Our target is a NifB/NifX family molybdenum-iron cluster-binding protein from Methanomassiliicoccales, with this sequence: MKICVSSTGETLESEVDDEFGMCEYFIVIDPNTMEYKALLNEASHSPTGTGAMAAQFVANLGVDVVLTGFVGPHAKRILKEAGIKIVEGVEGSVRSAIERYVKIIKQTSNS

We start from a 79-residue minibinder: SLSKKERIKLLIENVMKRFEESSNLKELAKKVYEEKKAEGDEDSLEIVKALEKMKDSGEFDLGLEAVLFRLDQLIEKLN

Predicted complex (target, then binder):
């Protein structure tokens, strides 16, 4: 499983970015190993289509879920069409968001 | 004998199902809100308010895990 988090920085201690398309970095992590990469969001410098470009970039990474503050409607459509789950309203550090998501999916599996 | 965690999970699932099936979301939300207010369960009341907002914003379309994540985050803040 690969989790993608919109991030203000390069580390798990960075804050989740409020805007998916305009975030500085995407943190892509395997929560089973905690191995991760910080990928620069090149779309944040685009004058137009930023959300759609970011969504296509993330879709090409083969992630299963995006944790972020807000996803615009164009980006949301692209992610959903790629079969990527979306969690909005995420606050706090990247690490805390990942830990919470892992807890939630375990709870839904153990009913 | 249900734990607080189990009761909250069951409440969320029940309320989401009722909201998904409703032809009048605002009327249903008001009814559920009054039920929980009458029971005096402040945590349940905040959960119902949050679920109503998420339904209105279309967040239920993101799935149960996304809704539970948001609610877990909210519950942590209430403590």
């Amino acid at each position: 499983m690969k989790i993608c988090v919109s991030s203000t920085g390069e580390t798990l201690e960075s804050e989740v970015d409020d805007e998916f398309g305009m975030c500085e970095y995407f943190i892509v992590i395997d929560p089973n190993t905690m191995e991760y990469k910080a990928l620069l969001n090149e779309a944040s410098h685009s004058p137009t289509g930023t959300g759609a470009m970011a969504a296509q970039f993330v879709a090409n990474l083969g992630v299963d879920v995006v944790l972020t503050g807000f996803v615009g409607p164009h980006a949301k459509r692209i992610l959903k069409e790629a079969g990527i789950k979306i969690v909005e309203g995420v606050e706090g550090s990247v690490r805390s968001a990942i830990e919470r998501y892992v807890k939630i999916i375990k709870q839904t599996s153990n009913s | 004998s249900l734990s607080k965690k189990e009761r909250i999970k069951l409440l969320i699932e029940n309320v989401m199902k009722r909201f998904e099936e409703s032809s009048n979301l605002k009327e249903l939300a008001k009814k559920v809100y009054e039920e929980k207010k009458a029971e005096g369960d402040e945590d349940s009341l905040e959960i119902v308010k949050a679920l109503e907002k998420m339904k209105d914003s279309g967040e239920f379309d993101l799935g149960l895990e996304a809704v539970l994540f948001r609610l877990d985050q909210l519950i942590e803040k209430l403590n």

Every structure here is a model, and every effect on binding is an estimate that no experiment has tested.

The binder lays its fourth helix against a strand, a loop and a helix of the target. In the middle, binder F69 sits among target V87, V90, A97, R100 and Y101, while binder A66 and L68 meet target V87 and I104, respectively. Around them, binder D72 forms salt bridges with target R100 and K103, and binder K77 with target E91. In the binder loop before this helix, L62 rests against target I86 and E88, and binder E59 lies near that same glutamate.

We compare each variant with the reference, the best design so far. Substitutions are always in the binder.

## Variant 1: K36L

The change is K36L, and the predicted verdict is neutral for binding. This position lies on the binder's second helix, where neither lysine nor leucine makes lasting contact with the target. We keep the starting design.

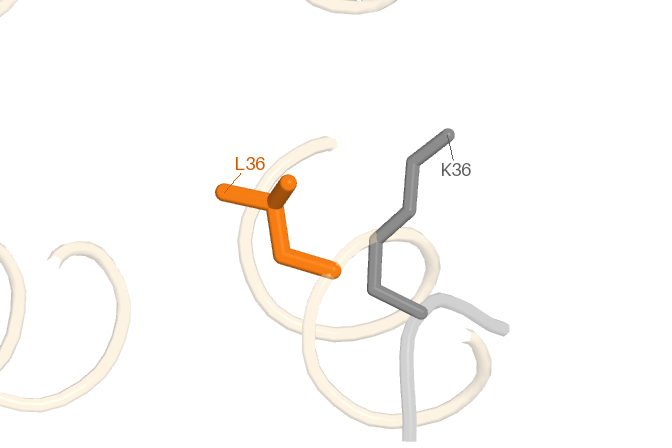
K36L is shown with the old binder overlaid on the new pose, the old side chain gray and the new one orange; target residues, blue in other close-ups, are too distant to appear. Throughout, dashed lines are the polar contacts of just the one model drawn; the description keeps to bonds found in a majority of the models.

## Variant 2: E20L+E39A+L62Q

When E20L+E39A+L62Q is modeled, the complex is destabilized, so the reference stands. Binder positions 20 and 39, on the first and second helices, do not engage the target before or after. Binder Q62 still leans on target I86 and trades packing against target E88 for a hydrogen bond to it. Meanwhile, binder E65 loses its hydrogen bond to target Y101. We cannot tell which substitution is responsible.

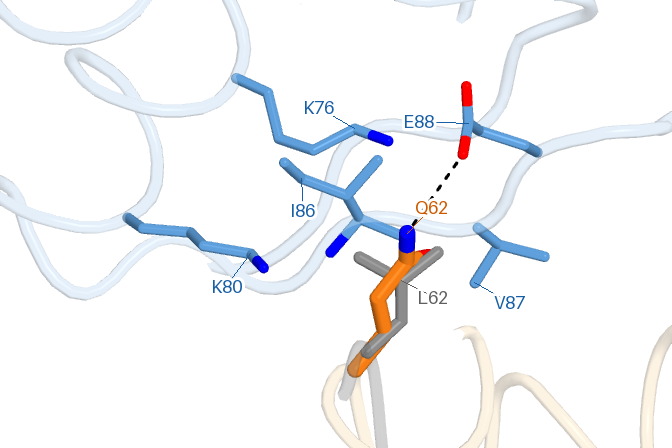
L62Q is shown with target K76, K80, I86, V87 and E88.

## Variant 3: E20L+L62Q+L71F

All told, the E20L+L62Q+L71F variant is predicted to bind much more strongly, and it becomes the reference. Binder L20 and L64 now both meet T108 on the target helix. Binder Q62 keeps the contact with target I86 but not E88, and binder F71, on the fourth helix, stays off the target as the leucine did.

The new nonpolar packing may help. But notice that the previous variant also carries E20L+L62Q, so context matters. Perhaps L71F adjusts the binder's own helices, though no substitution can take the credit alone.

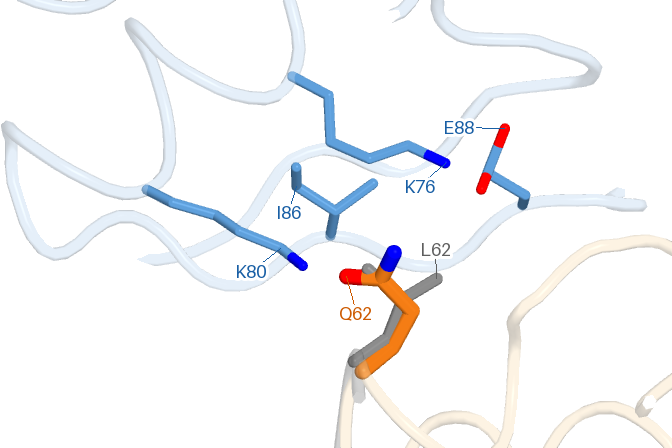
L62Q appears beside target K76, K80, I86 and E88.

## Variant 4: L20D+L64V+F69W

Taken together, L20D+L64V+F69W appears to strongly disfavor binding in the model, and we set it aside. The binder cannot be placed reliably, so we can reason only from the old contacts. Both leucines that touched target T108 are replaced, and a larger ring must fit the site of binder F69. Lost packing and crowding are both plausible.

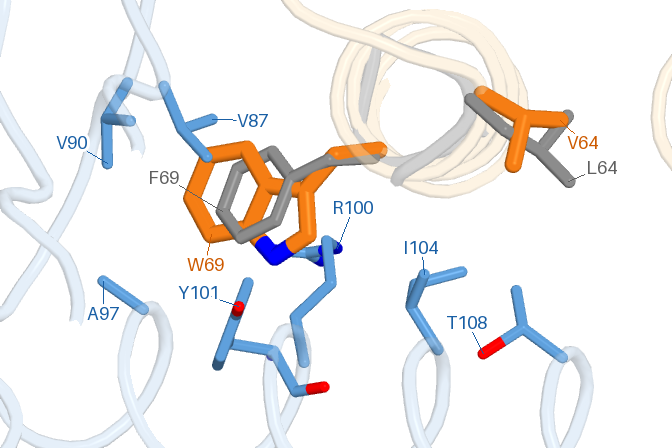
F69W and L64V are overlaid on the earlier pose, with target V87, V90, A97, R100, Y101, I104 and T108.

## Variant 5: L64Q+R70Y+D72W

Modeling suggests that, with L64Q+R70Y+D72W, the binder loses a great deal of affinity, so the reference is unchanged. No dependable arrangement of the complex emerges. In the reference, binder L64 meets target T108, binder R70 grazes target E88 and G89, and binder D72 pairs with target R100 and K103. Tryptophan cannot make those salt bridges, which may be part of the cost.

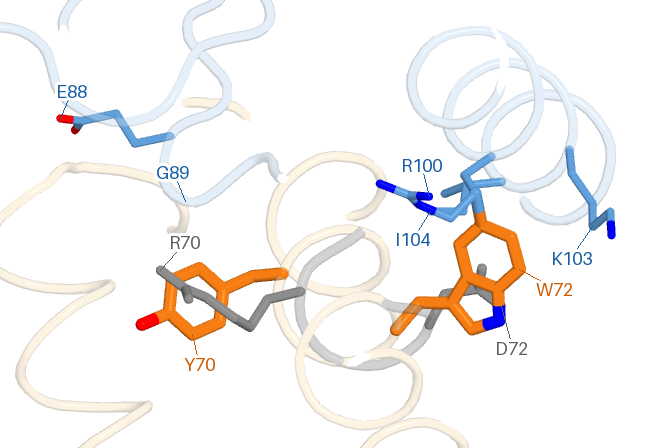
D72W and R70Y are shown with target E88, G89, R100, K103 and I104.

## Variant 6: E59N

For E59N, the computed verdict is stabilizing, and this variant becomes the reference. The glutamate in the binder loop only brushed target E88, whereas asparagine hydrogen-bonds to that residue's backbone. Binder Q62 also settles against target E88, bonding to both backbone and side chain, although binder D72 loses contact with target I104. A likely reading is that swapping a negative charge for a neutral amide lets the loop approach this acidic part of the strand.

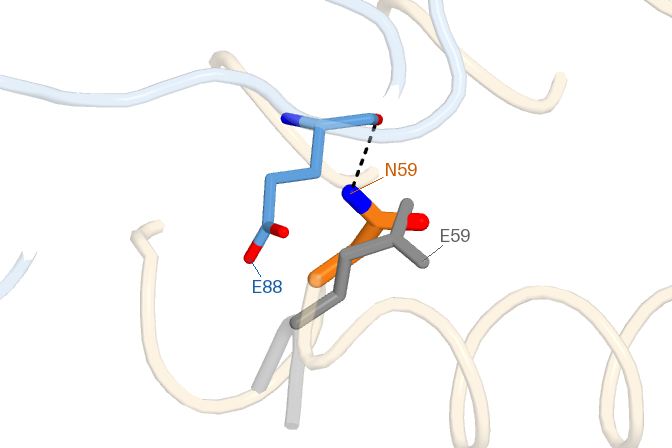
E59N is shown beside target E88.

## Variant 7: M16F

When M16F is modeled, the complex is greatly destabilized, and we keep methionine. This residue on the binder's first helix only skims target I104, and phenylalanine makes no lasting contact. Elsewhere, binder L20 leaves target T108 and binder Q62 loosens from target E88, though binder E65 gains polar contacts. The rigid ring may disturb the binder's internal packing and shift the interface indirectly.

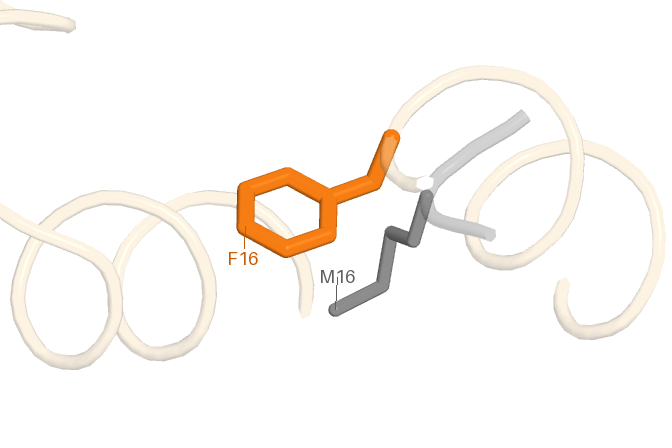
M16F is shown with the old binder overlaid on the new pose and no target residue near enough to draw.

## Variant 8: N59D

Overall, the N59D variant is expected to bind more weakly, so asparagine stays. Aspartate loses the hydrogen bond to the backbone of target E88, and binder Q62 lets go of that residue too. Contacts gained along the binder's fourth helix apparently do not compensate. Aspartate has nearly the shape of asparagine, but its side chain is negative and cannot donate a hydrogen bond, which supports our reading of E59N.

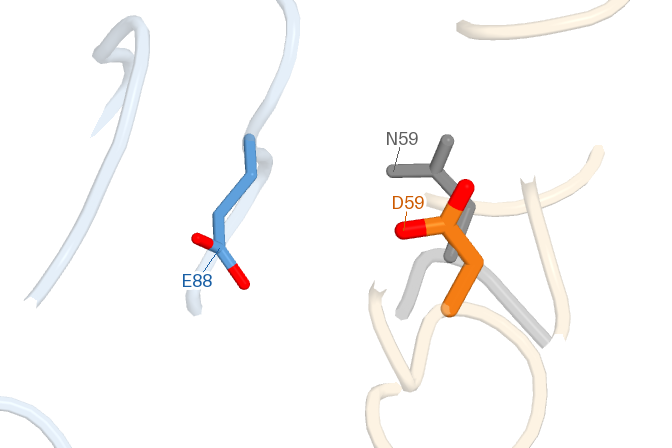
N59D appears next to target E88.

## Variant 9: L20E+F69I+D72E

As a set, L20E+F69I+D72E appears to weigh heavily against predicted binding, and we drop it. Binder E20 exchanges packing against target T108 for a hydrogen bond to target Q107. Binder I69 touches target Y101 and I104 but misses V87, V90, A97 and R100. Binder E72 keeps the salt bridge to target K103 and loses the one to target R100. This variant alone cannot separate those effects.

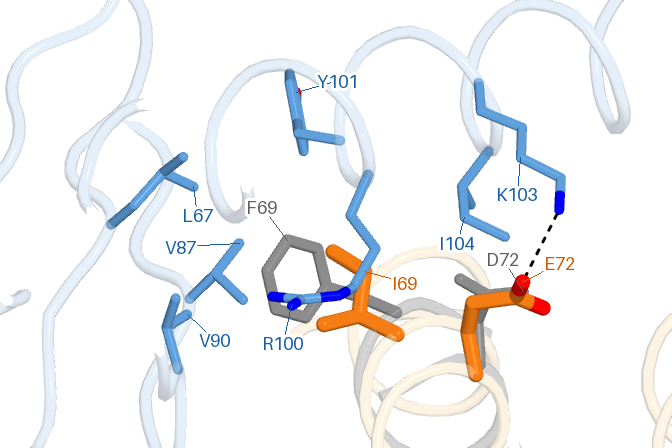
F69I and D72E are shown among target L67, V87, V90, R100, Y101, K103 and I104.

## Variant 10: L20E

Modeling suggests that, upon L20E, the binder retains its affinity, and the reference keeps leucine. Glutamate gives up the contact with target T108 and hydrogen-bonds to target Q107, apparently a fair exchange. So L20E by itself does not explain the previous result, and leucine is dispensable in this background.

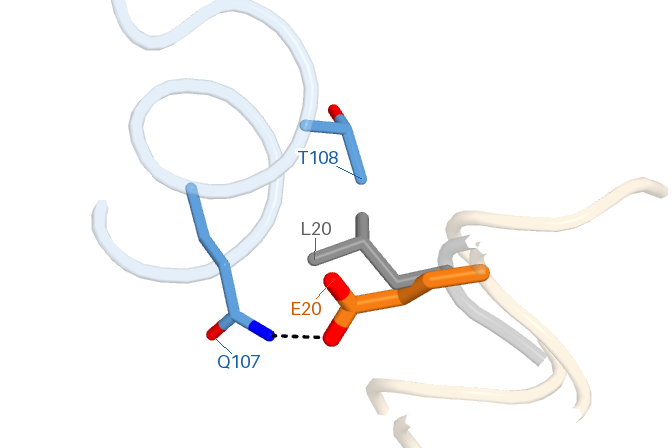
L20E is shown with target Q107 and T108.

## Variant 11: F69I

Here the change is F69I alone, and the predicted verdict is destabilizing. Isoleucine contacts target R100, Y101 and I104, but no longer V87, V90 or A97. The shorter, branched side chain probably cannot span the space between the target's strand and helix as the flat ring does. Hydrophobicity alone seems insufficient, and we keep phenylalanine.

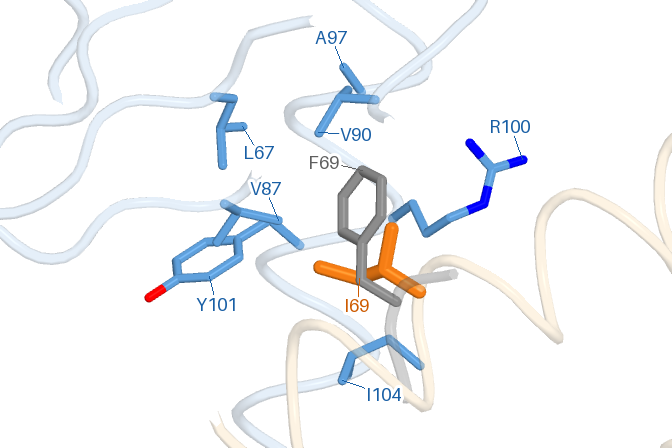
F69I appears among target L67, V87, V90, A97, R100, Y101 and I104.

## Variant 12: L20E+N59D+D72K

When we model L20E+N59D+D72K, the complex is severely destabilized, and the reference holds. Binder E20 again bonds to target Q107, while binder D59 and Q62 lose their hold on target E88. Binder K72 still lies against target R100, but the salt bridges to target R100 and K103 are gone. Placing like charges together at separate sites may compound the damage.

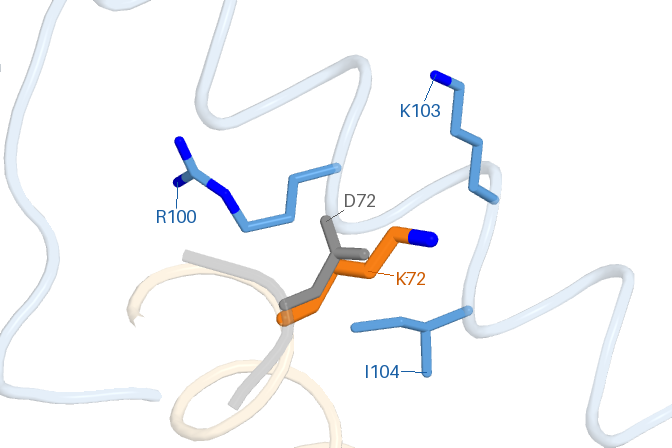
D72K is shown with target R100, K103 and I104.

## Variant 13: F69A

All told, the F69A variant is predicted to bind far more weakly, and we discard it. The model finds no trustworthy placement for the binder. Alanine's methyl group presumably leaves a gap where the ring met target V87, V90, A97, R100 and Y101. As we shrink from phenylalanine to isoleucine to alanine, the computed penalty grows, suggesting that this ring anchors the interface.

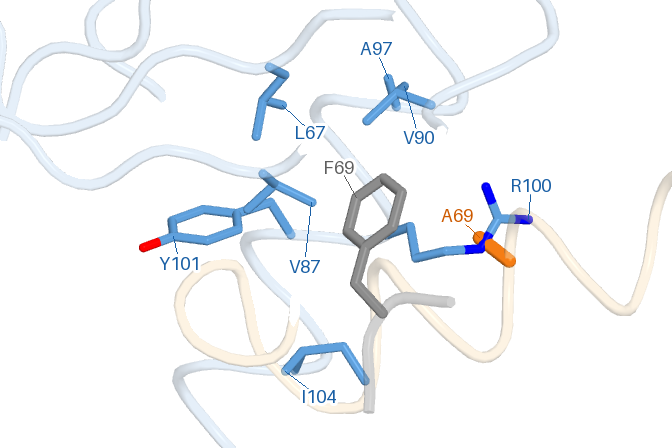
F69A is overlaid on the earlier pose, with target L67, V87, V90, A97, R100, Y101 and I104.

## Variant 14: N59Y+L68E+E76R

Taken together, N59Y+L68E+E76R appears to sharply disfavor modeled binding, so none of it carries forward. How this variant sits is uncertain. It replaces the asparagine that bonded to target E88, puts a charge where leucine covered target I104, and brings a positive side chain near target R100, which binder E76 only grazed. Any of these could contribute.

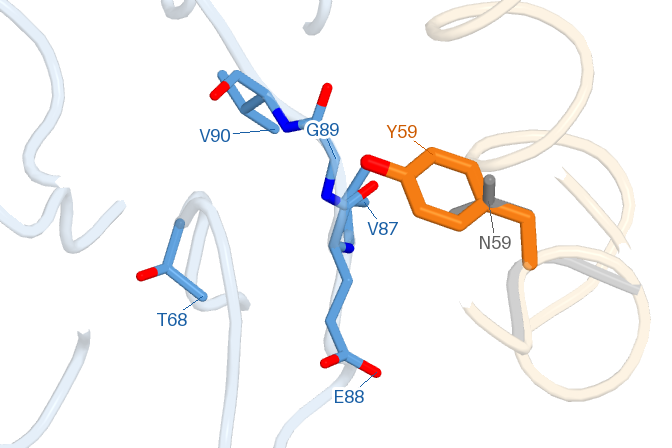
N59Y is overlaid on the earlier pose, with target T68, V87, E88, G89 and V90.

## Variant 15: L20Y

Modeling suggests that L20Y costs the binder much of its affinity, and leucine stays. Tyrosine keeps the contact with target T108, reaches target S111, and hydrogen-bonds to that serine and to the backbone of target Q107. These local gains do not explain the result. Binder Q62 does lose its contacts with target E88, so accommodating the bulky ring may carry a cost elsewhere.

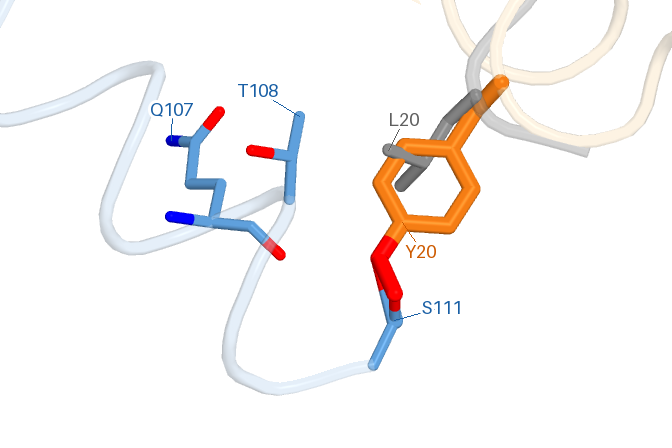
L20Y is shown with target Q107, T108 and S111.

## Variant 16: D72K

For D72K by itself, the computed verdict is destabilizing, and we keep aspartate. Lysine lies against target R100 and I104 but forfeits the salt bridges to target R100 and K103. Binder L20, L64 and E65 also lose their packing against target T108. The simplest inference is that this positive patch on the target helix prefers a negative partner.

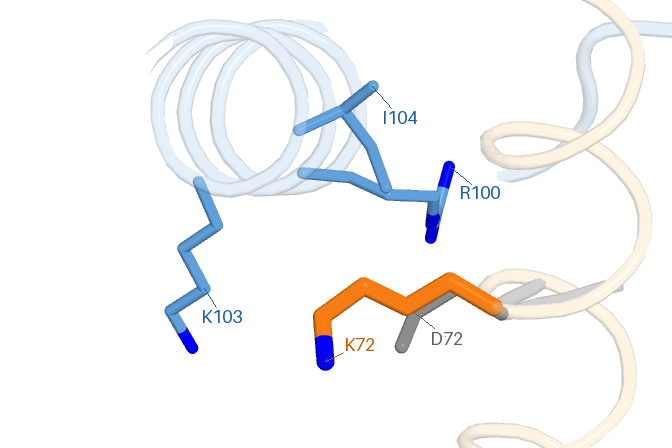
D72K appears beside target R100, K103 and I104.

## Variant 17: R70V

When R70V is modeled, the complex is destabilized, so arginine remains. From the binder's fourth helix, arginine rests on target G89 and hydrogen-bonds to its backbone, whereas valine only brushes target E88. Binder Q62 also loses its contacts with target E88, although new ones appear elsewhere, including a salt bridge from binder K53 to target E91. Valine probably lacks the reach and the donor group to hold the target loop.

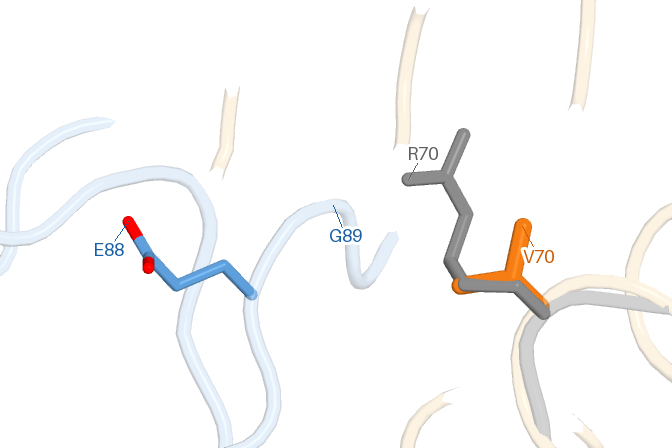
R70V is shown with target E88 and G89.

## Variant 18: E65R

Overall, the E65R variant is expected to bind much more weakly, and the reference stands. On the binder's fourth helix, arginine preserves glutamate's contacts with target I104 and T108, including the hydrogen bond, and adds target I105. Farther away, binder N59 loses its bond to target E88, binder Q62 shifts from target I86 to K85, and binder L20 from target T108 to Q107. The longer, oppositely charged side chain may push the binder out of register.

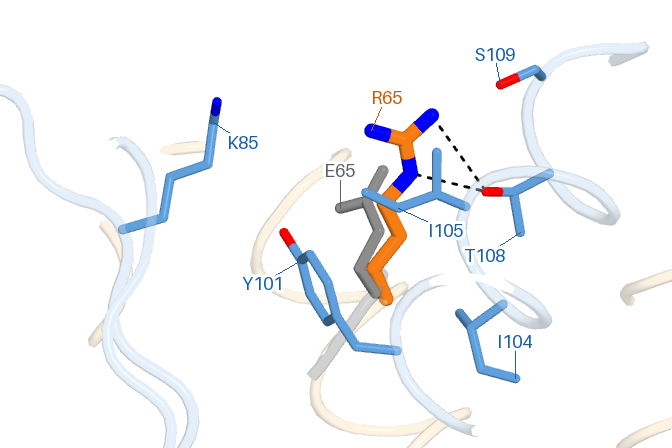
E65R appears among target K85, Y101, I104, I105, T108 and S109.

## The resulting design

The best design overall is variant 6, which carries E20L+E59N+L62Q+L71F and is predicted, with a confidently modeled interface, to bind far better than the start.

Here is its sequence: SLSKKERIKLLIENVMKRFLESSNLKELAKKVYEEKKAEGDEDSLEIVKALEKMKDSGNFDQGLEAVLFRFDQLIEKLN

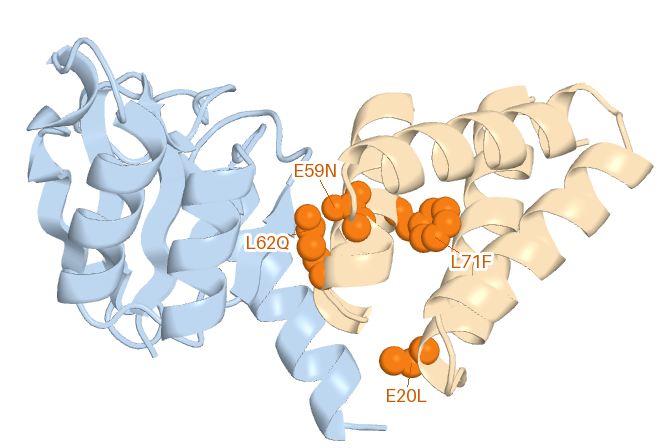
The whole final complex shows the target in pale blue, the binder in pale orange, and side chains that differ from the start as orange spheres.

So what does this target want from a binder? At the center, the predictions favor phenylalanine at binder position 69, between the target's strand and helix. Smaller side chains fare worse, and tryptophan appears only in an unfavorable combination. Nonpolar binder A66 and L68 flank the ring.

Around that center, the predictions favor matched polar chemistry: aspartate at binder position 72 for target R100 and K103, arginine at binder position 70 for the backbone of target G89, and neutral asparagine at binder position 59 for the backbone of target E88. Binder Q62 also engages target E88, and binder Q73 and K77 hold the target loop around E91, though none of these is tested alone.

Near target T108, the models favor glutamate over arginine at binder position 65 and accept either leucine or glutamate at binder position 20. They argue against an acid at binder position 59, lysine at 72, and the aromatic rings tried at 16 and 20. Above all, they favor keeping the whole interface seated, since a side chain can gain contacts of its own while the design loses predicted affinity.